The target is small ribosomal subunit protein uS17c, from Fungi incertae sedis.

Target sequence: MARQNFIGMVISTAMQKTVKVKVARQFIHPKVLKTIKTHKNFFAHDEKESCSIGDVVRIEACRPLSKMKSFTVAEIIRLVNSYHNNYFRSKF

Starting binder, an 89-residue minibinder: SDYERDQRLIERPAVRADRALSRVEEAFERGELSKRQAIRAARRVEGRAMRSFRRLARGVRLPRDREQVERMAPGFAILVNLVIKQIAQ

In silico complex, binder last:
Amino acid sequence: MARQNFIGMVISTAMQKTVKVKVARQFIHPKVLKTIKTHKNFFAHDEKESCSIGDVVRIEACRPLSKMKSFTVAEIIRLVNSYHNNYFRSKF
Amino acid sequence: SDYERDQRLIERPAVRADRALSRVEEAFERGELSKRQAIRAARRVEGRAMRSFRRLARGVRLPRDREQVERMAPGFAILVNLVIKQIAQ
């Protein structure tokens, strides 16, 4: 069973142990993409409630945990865009 | 509380940026924008979102919430770049 992975940004943390993630579909086969062209956001499980809005995360397919939740947060990625990160920190 | 205030302030710009980027993606998928037009529109969305995030950073009260806002800009930039890569295919 191959696990689908997506990289995305958390856009909502309003639900308990669940985040809404806007994703890019880097590894979706072109024919599958034509079929599922409207799915831009996914709900992912966040057991430790460690995500904040704006976090870049990798989400990973899992067995359905609820009706609309078939992904889990696999890692919180601290991507170093050094220019943007350094600029923001120097201004705060 | 300051935390609850800051989180309400953070949510709207994040949702607005998501919706604005989604509108570009949808317009491209419907054939309403050429590749070049869609890329330009996505970059304009990025620019507006970055300005919004900078204003937000000045408006939040707690240092932890400011750190959260600091992460939003690079995070959104990554998403915009991936959307542009998909459009350019």

All structures and binding effects described here are computed, and none has been measured.

Once L82E is made in helix 3, the binder is predicted to grip the target far more tightly than the starting design does. The leucine has no steady partner, whereas the glutamate rests against target A24. Over in helix 1, binder E25, F28 and E29 all pick up contacts with target F27. No salt bridge appears for E82, so the benefit may come from better seating of both helices more than from the new charge pairing with anything. This mutant becomes the working design.

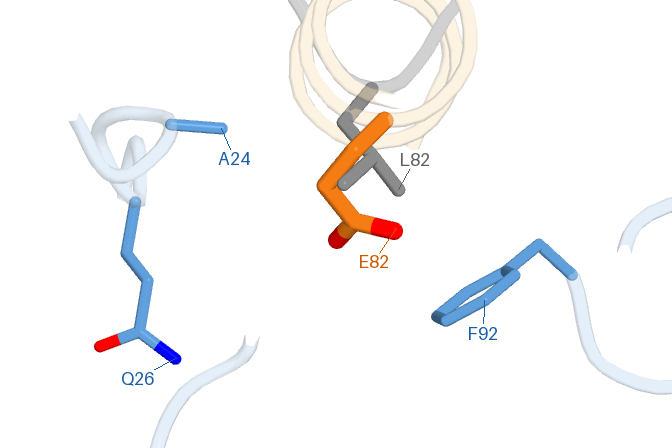
L82E near target A24, Q26 and F92, with the old side chain in gray, the new one in orange and target residues in blue. Here and below, any dashes link polar atoms that lie close in one sampled model; the description keeps to bonds found in a majority of the models.

Introduced into helix 3, G75M is a large setback for modelled binding. The glycine only grazes target M9, G54 and V56. Methionine reaches target V56 and L79, but the binder shifts: its E25 loses a hydrogen bond to the backbone of target R25, and its E25 and F28 both leave target F27. The long side chain probably fits here only by displacing the binder, at the expense of helix 1.

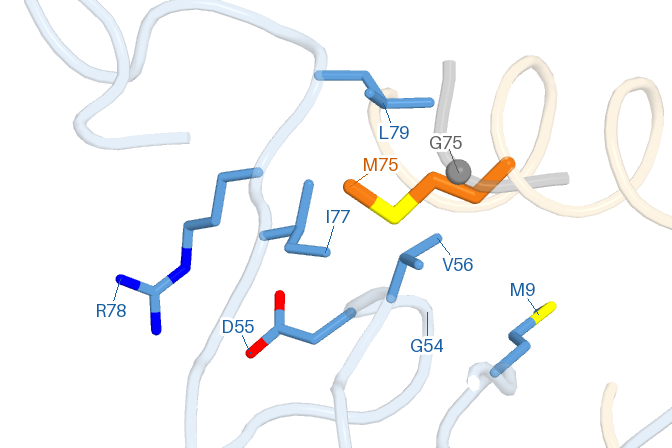
G75M among target M9, G54, V56, R78 and L79.

Set against the working design, the P74E mutant is predicted to bind tighter. The proline, in helix 3, hardly meets target H84, while the glutamate lies against target F88. Binder R54 and E70 also gain contacts with target F92, and binder M72 with target M9. Proline lacks the backbone NH that a helix uses for hydrogen bonding, so replacing it may steady helix 3 as well as help it engage the target's C-terminal end. The working design now carries L82E and P74E.

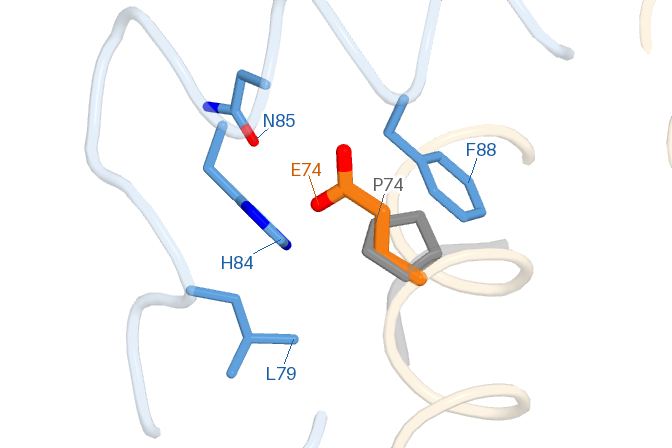
P74E with target L79, H84, N85 and F88.

For F76E, also in helix 3, the predicted outcome is a large loss of affinity. The phenylalanine ring sits against target M9, a good match for that nonpolar side chain. Glutamate instead forms a salt bridge with target K22, and the pose changes. Some contacts appear, including a salt bridge from binder D18 to the same lysine, but binder I10 and E11 leave target I53, and binder D18 leaves target I11. The new charge pairs apparently cannot make up for the lost packing.

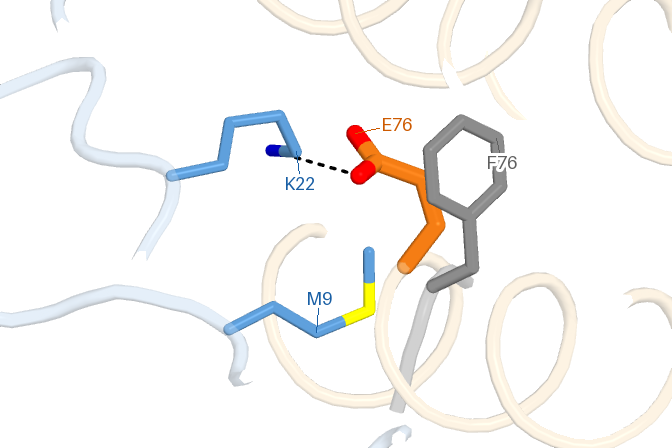
F76E beside target M9 and K22.

With E29D in helix 1, the binder is expected to hold the target much more loosely. The glutamate forms a salt bridge with target R25 and leans on target F27. Aspartate, one methylene shorter, keeps the salt bridge and lies against that arginine, but no longer reaches the ring. Binder E25 also loses its packing on both residues, and binder D18 its hydrogen bond to target N41. Side-chain length therefore seems to matter here even when the charge is preserved.

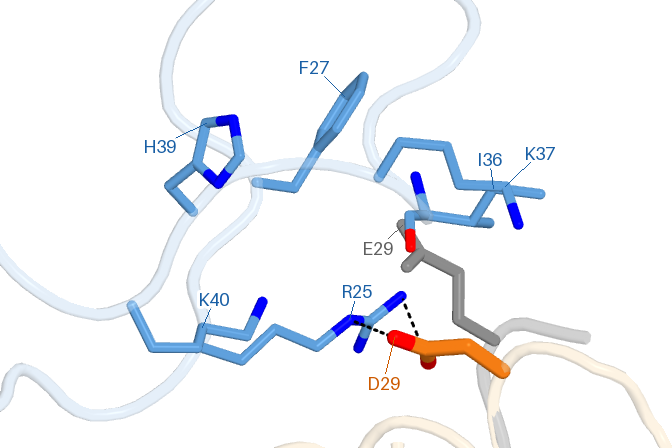
E29D with target R25, F27, H39 and K40.

The computed consequence of Q89R is essentially preserved binding. This residue ends the binder chain, in a loop where glutamine only brushes target H29 and arginine finds no lasting partner. With little to lose and nothing gained, the position appears peripheral to the interface. The working design keeps Q89.

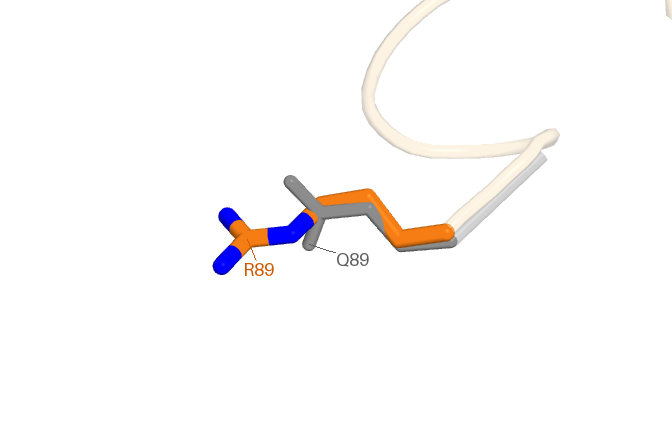
Q89R, with no target residue close enough to be drawn.

Once R54I is made in helix 2, the modelled binder grips about as tightly as the working design does. Arginine and isoleucine both rest against target F92. That suggests the contact relies on the hydrocarbon part of the side chain, which either residue supplies, and has no particular need for positive charge. The swap is not carried forward.

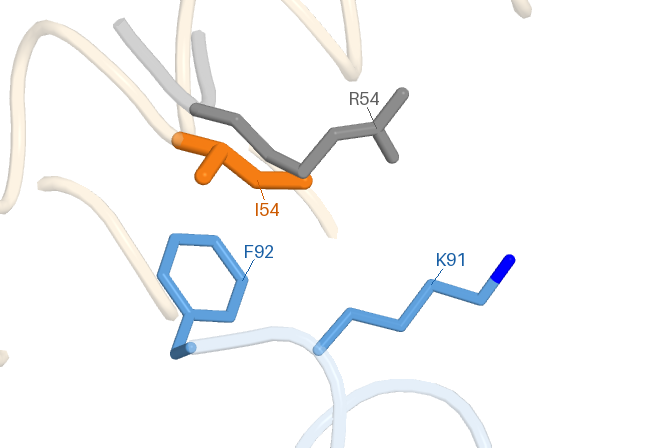
R54I next to target K91 and F92.

Placed in helix 1, A14L is a setback for predicted binding. Alanine just skims target I11 and I53, and leucine makes fuller contact, with target M9 and I11. However, binder I10 comes off target I53, and binder D18 gives up both target I11 and its hydrogen bond to target N41, while gaining a salt bridge with target K22. Leucine suits this nonpolar patch chemically, but its bulk seems to crowd out the contacts of its neighbours.

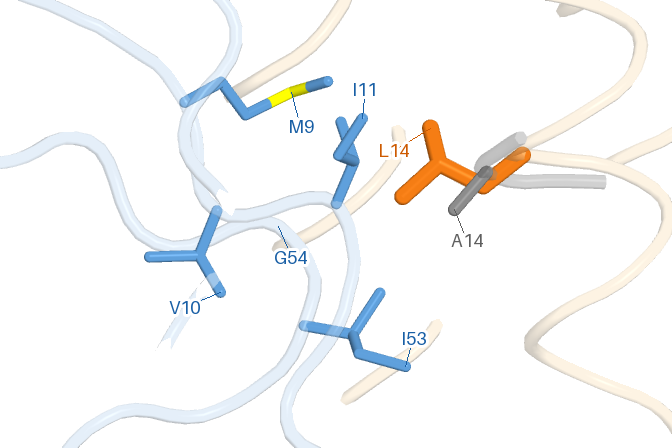
A14L among target M9, I11, I53 and G54.

Compared with the working design, the E26P mutant is predicted to bind far more weakly. The glutamate, in helix 1, pairs with the positive charge of target R25, while proline makes no stable contact. The binder moves, separating its I10 from target I53 and its D18 from target I11 and N41. Besides removing a salt bridge, proline probably distorts the helix, which could account for losses several turns away.

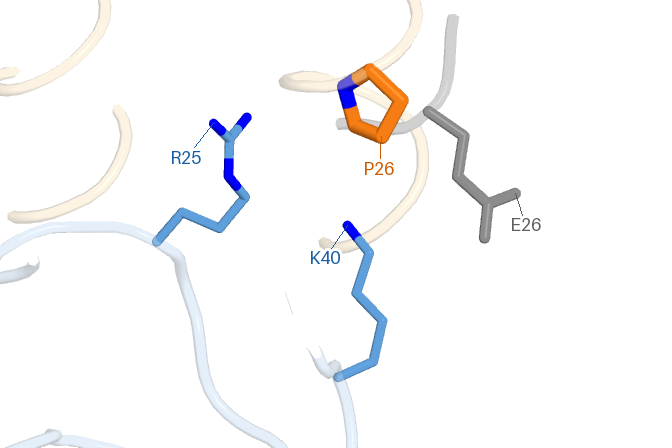
E26P with target R25 and K40.

For D18L, the prediction is a steep drop in affinity. From the middle of helix 1, the aspartate lies against target I11 and K22 and hydrogen-bonds to target N41. Leucine cannot make that bond and retains only a glancing contact with the lysine. In the altered pose, target K22 also loses its hydrogen bond with binder S22 and its salt bridge with binder E25. The aspartate appears to help hold this whole polar cluster in register.

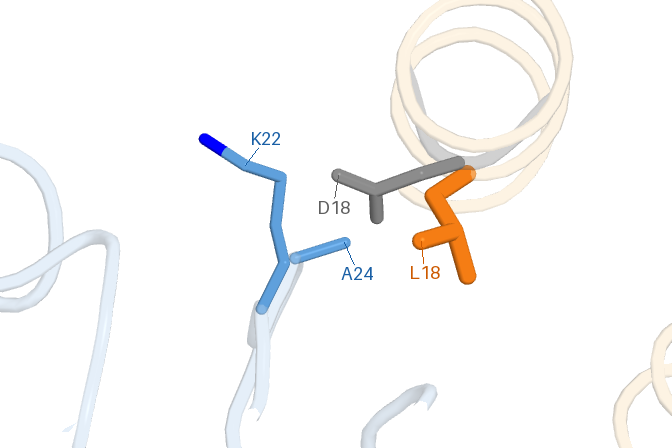
D18L near target K22 and A24, with the old binder laid onto the new pose.

With E25F in place, the modelled binder holds the target far more loosely. This helix 1 glutamate forms a salt bridge with target K22, hydrogen-bonds to the backbone of target R25, and lies along target R25 and F27. Phenylalanine trades all of that for contact with target Q26. The binder repositions, and although its D18 and R71 gain interactions, its E26 loses the salt bridge to target R25. A ring seems a poor substitute for a side chain that combines polar bonding with packing.

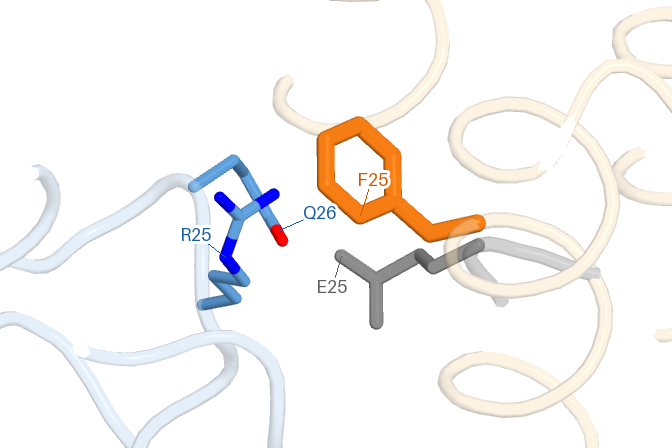
E25F near target R25 and Q26, with the old binder laid onto the new pose.

The predicted consequence of Q68L is greatly weakened binding. In helix 3, the glutamine touches target S52 and hydrogen-bonds to the backbone of target I53. The leucine mutant cannot be placed on the target with any confidence, so there are no new contacts to interpret. Loss of the hydrogen bond, which a leucine side chain cannot form, is a plausible cause.

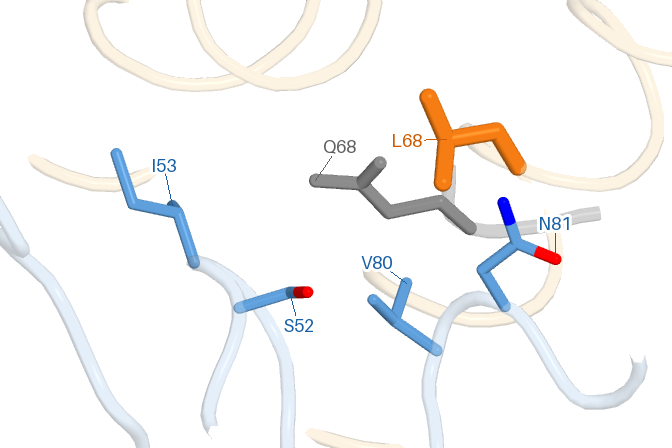
Q68L with target S52, I53, V80 and N81.

Once F28W is made in helix 1, the binder is expected to grip much more loosely than the working design does. The phenylalanine meets target F27, but tryptophan settles against nothing on the target. Binder E25 also leaves that ring, binder E26 loses its salt bridge to target R25, and binder D18 its hydrogen bond to target N41. Being aromatic is apparently not enough, and the larger indole may not fit the same arrangement.

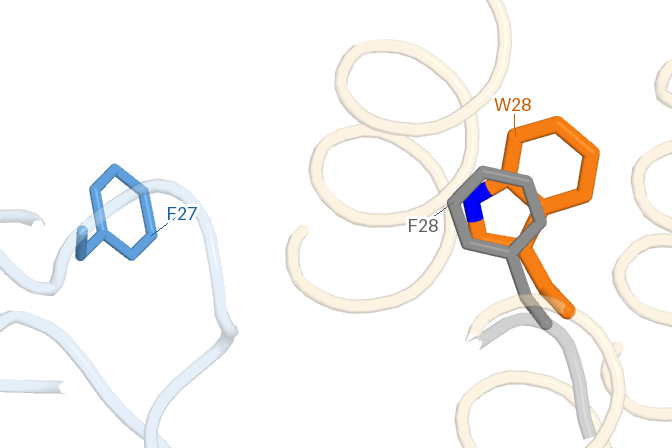
F28W beside target F27.

Introduced into helix 3, G75N is an improvement for predicted binding. Where glycine makes only faint contact, asparagine hydrogen-bonds to the backbones of target G54 and R78, bonds to that arginine's side chain too, and nestles against target V56 and R78. The pose adjusts: binder R54 and E70 release target F92, binder Q68 moves from target S52 to V80, binder R71 joins it there, and binder E11 bonds to target S12. Given how methionine fares here, the gain likely comes from a compact amide satisfying polar groups, beyond simply filling space. G75N joins L82E and P74E in the working design.

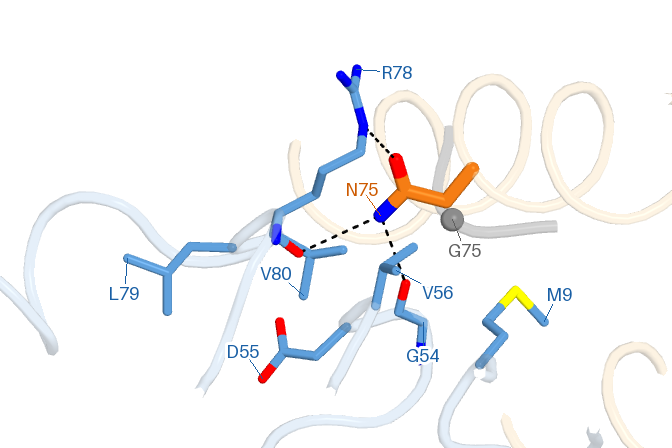
G75N among target G54, V56, R78 and V80.

Against this updated working design, the Q68I mutant is predicted to bind more weakly. The glutamine now touches target V80 while still bonding to the backbone of target I53. Isoleucine does neither and lies against target N81. Binder E11 and D18 also lose their hydrogen bonds to target S12 and N41, respectively. Binder Q7 picks up a bond to the backbone of target I53, which may soften the loss without cancelling it.

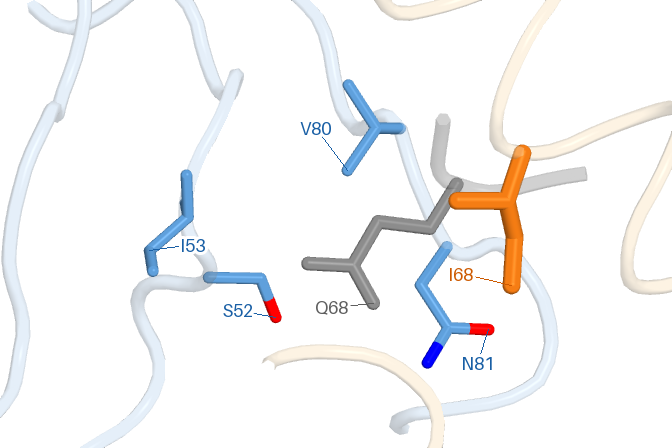
Q68I with target S52, I53, V80 and N81.

For Q68D, the computed outcome is a large loss of affinity. Aspartate contacts target V80 and N81 but lacks the glutamine's bond to the backbone of target I53. In helix 1, binder E25 abandons target R25 and F27 for target K40, which also pairs with binder E29. Leucine, isoleucine and aspartate all lack a side-chain hydrogen-bond donor, so their shared decline suggests that this position needs the reach and amide of glutamine.

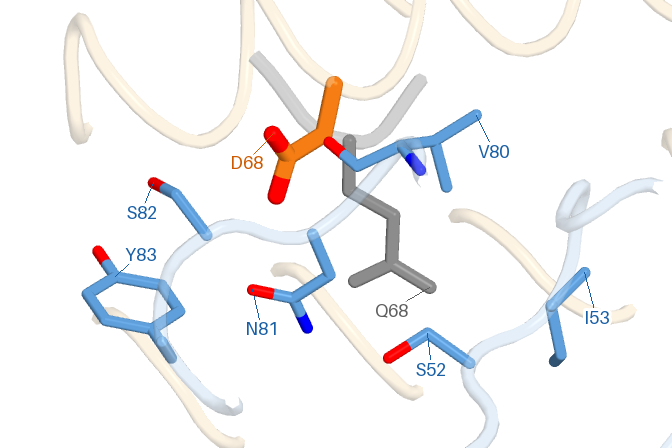
Q68D with target I53, V80, N81 and Y83.

With I78W in helix 3, the binder is predicted to hold the target much as before. Isoleucine contacts target R78, and tryptophan keeps that contact while extending to target I7 and V56. One turn along the helix, however, binder E82 loses target A24. The gain and the loss may offset each other, and the working design keeps I78.

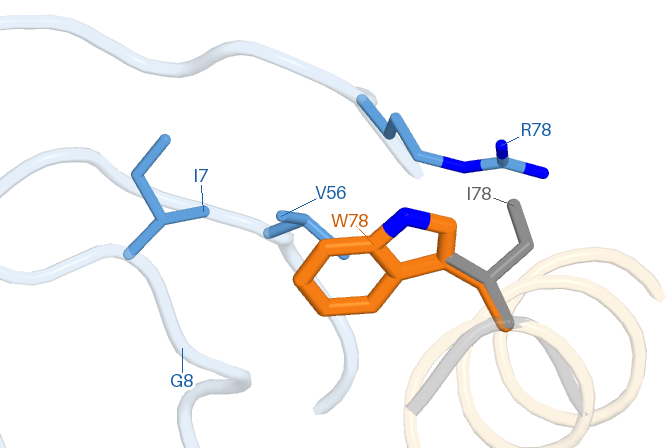
I78W among target I7, G8, V56 and R78.

The best design overall carries L82E, P74E and G75N, and is predicted to bind far better than the start, with a confidently modelled interface.

Its sequence: SDYERDQRLIERPAVRADRALSRVEEAFERGELSKRQAIRAARRVEGRAMRSFRRLARGVRLPRDREQVERMAENFAILVNEVIKQIAQ

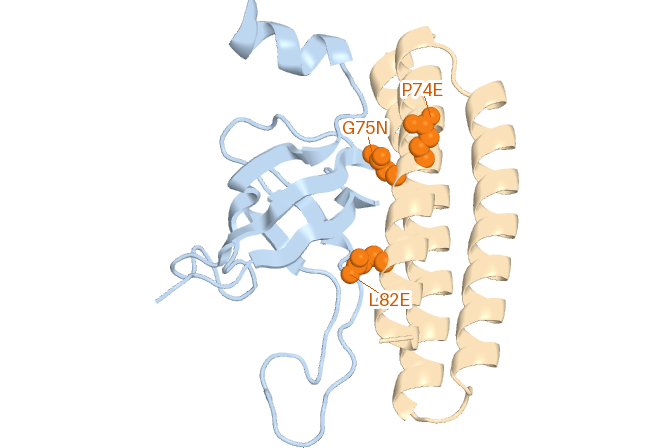
The whole final complex, with the target in pale blue, the binder in pale orange and the side chains from P74E, G75N and L82E as orange spheres.

The predictions favor a binder that engages this target with helices 1 and 3 together. On helix 1, they favor acidic side chains of the appropriate length facing a basic surface: D18 at target K22 and N41, E25 at target K22 and R25, and E26 and E29 at target R25. Binder F28 does better than a larger ring against target F27, and a small A14 seems to leave room for its neighbours' contacts.

On helix 3, they favor amides that reach the target backbone, with Q68 at target I53 and N75 at target G54 and R78, along with the nonpolar F76 on target M9. Glutamate is preferred to the starting residues at binder positions 74 and 82, possibly through indirect effects. Binder positions 54, 78 and 89 tolerate the swaps tried but gain nothing from them.

The changes to avoid, according to the predictions, are proline within a contacting helix, hydrophobic replacements for hydrogen-bonding residues, charge at binder position 76, and shortening E29 or Q68 to aspartate. Added nonpolar bulk at binder positions 14 and 75 is also disfavored, since it gains local contacts while the interface loses others.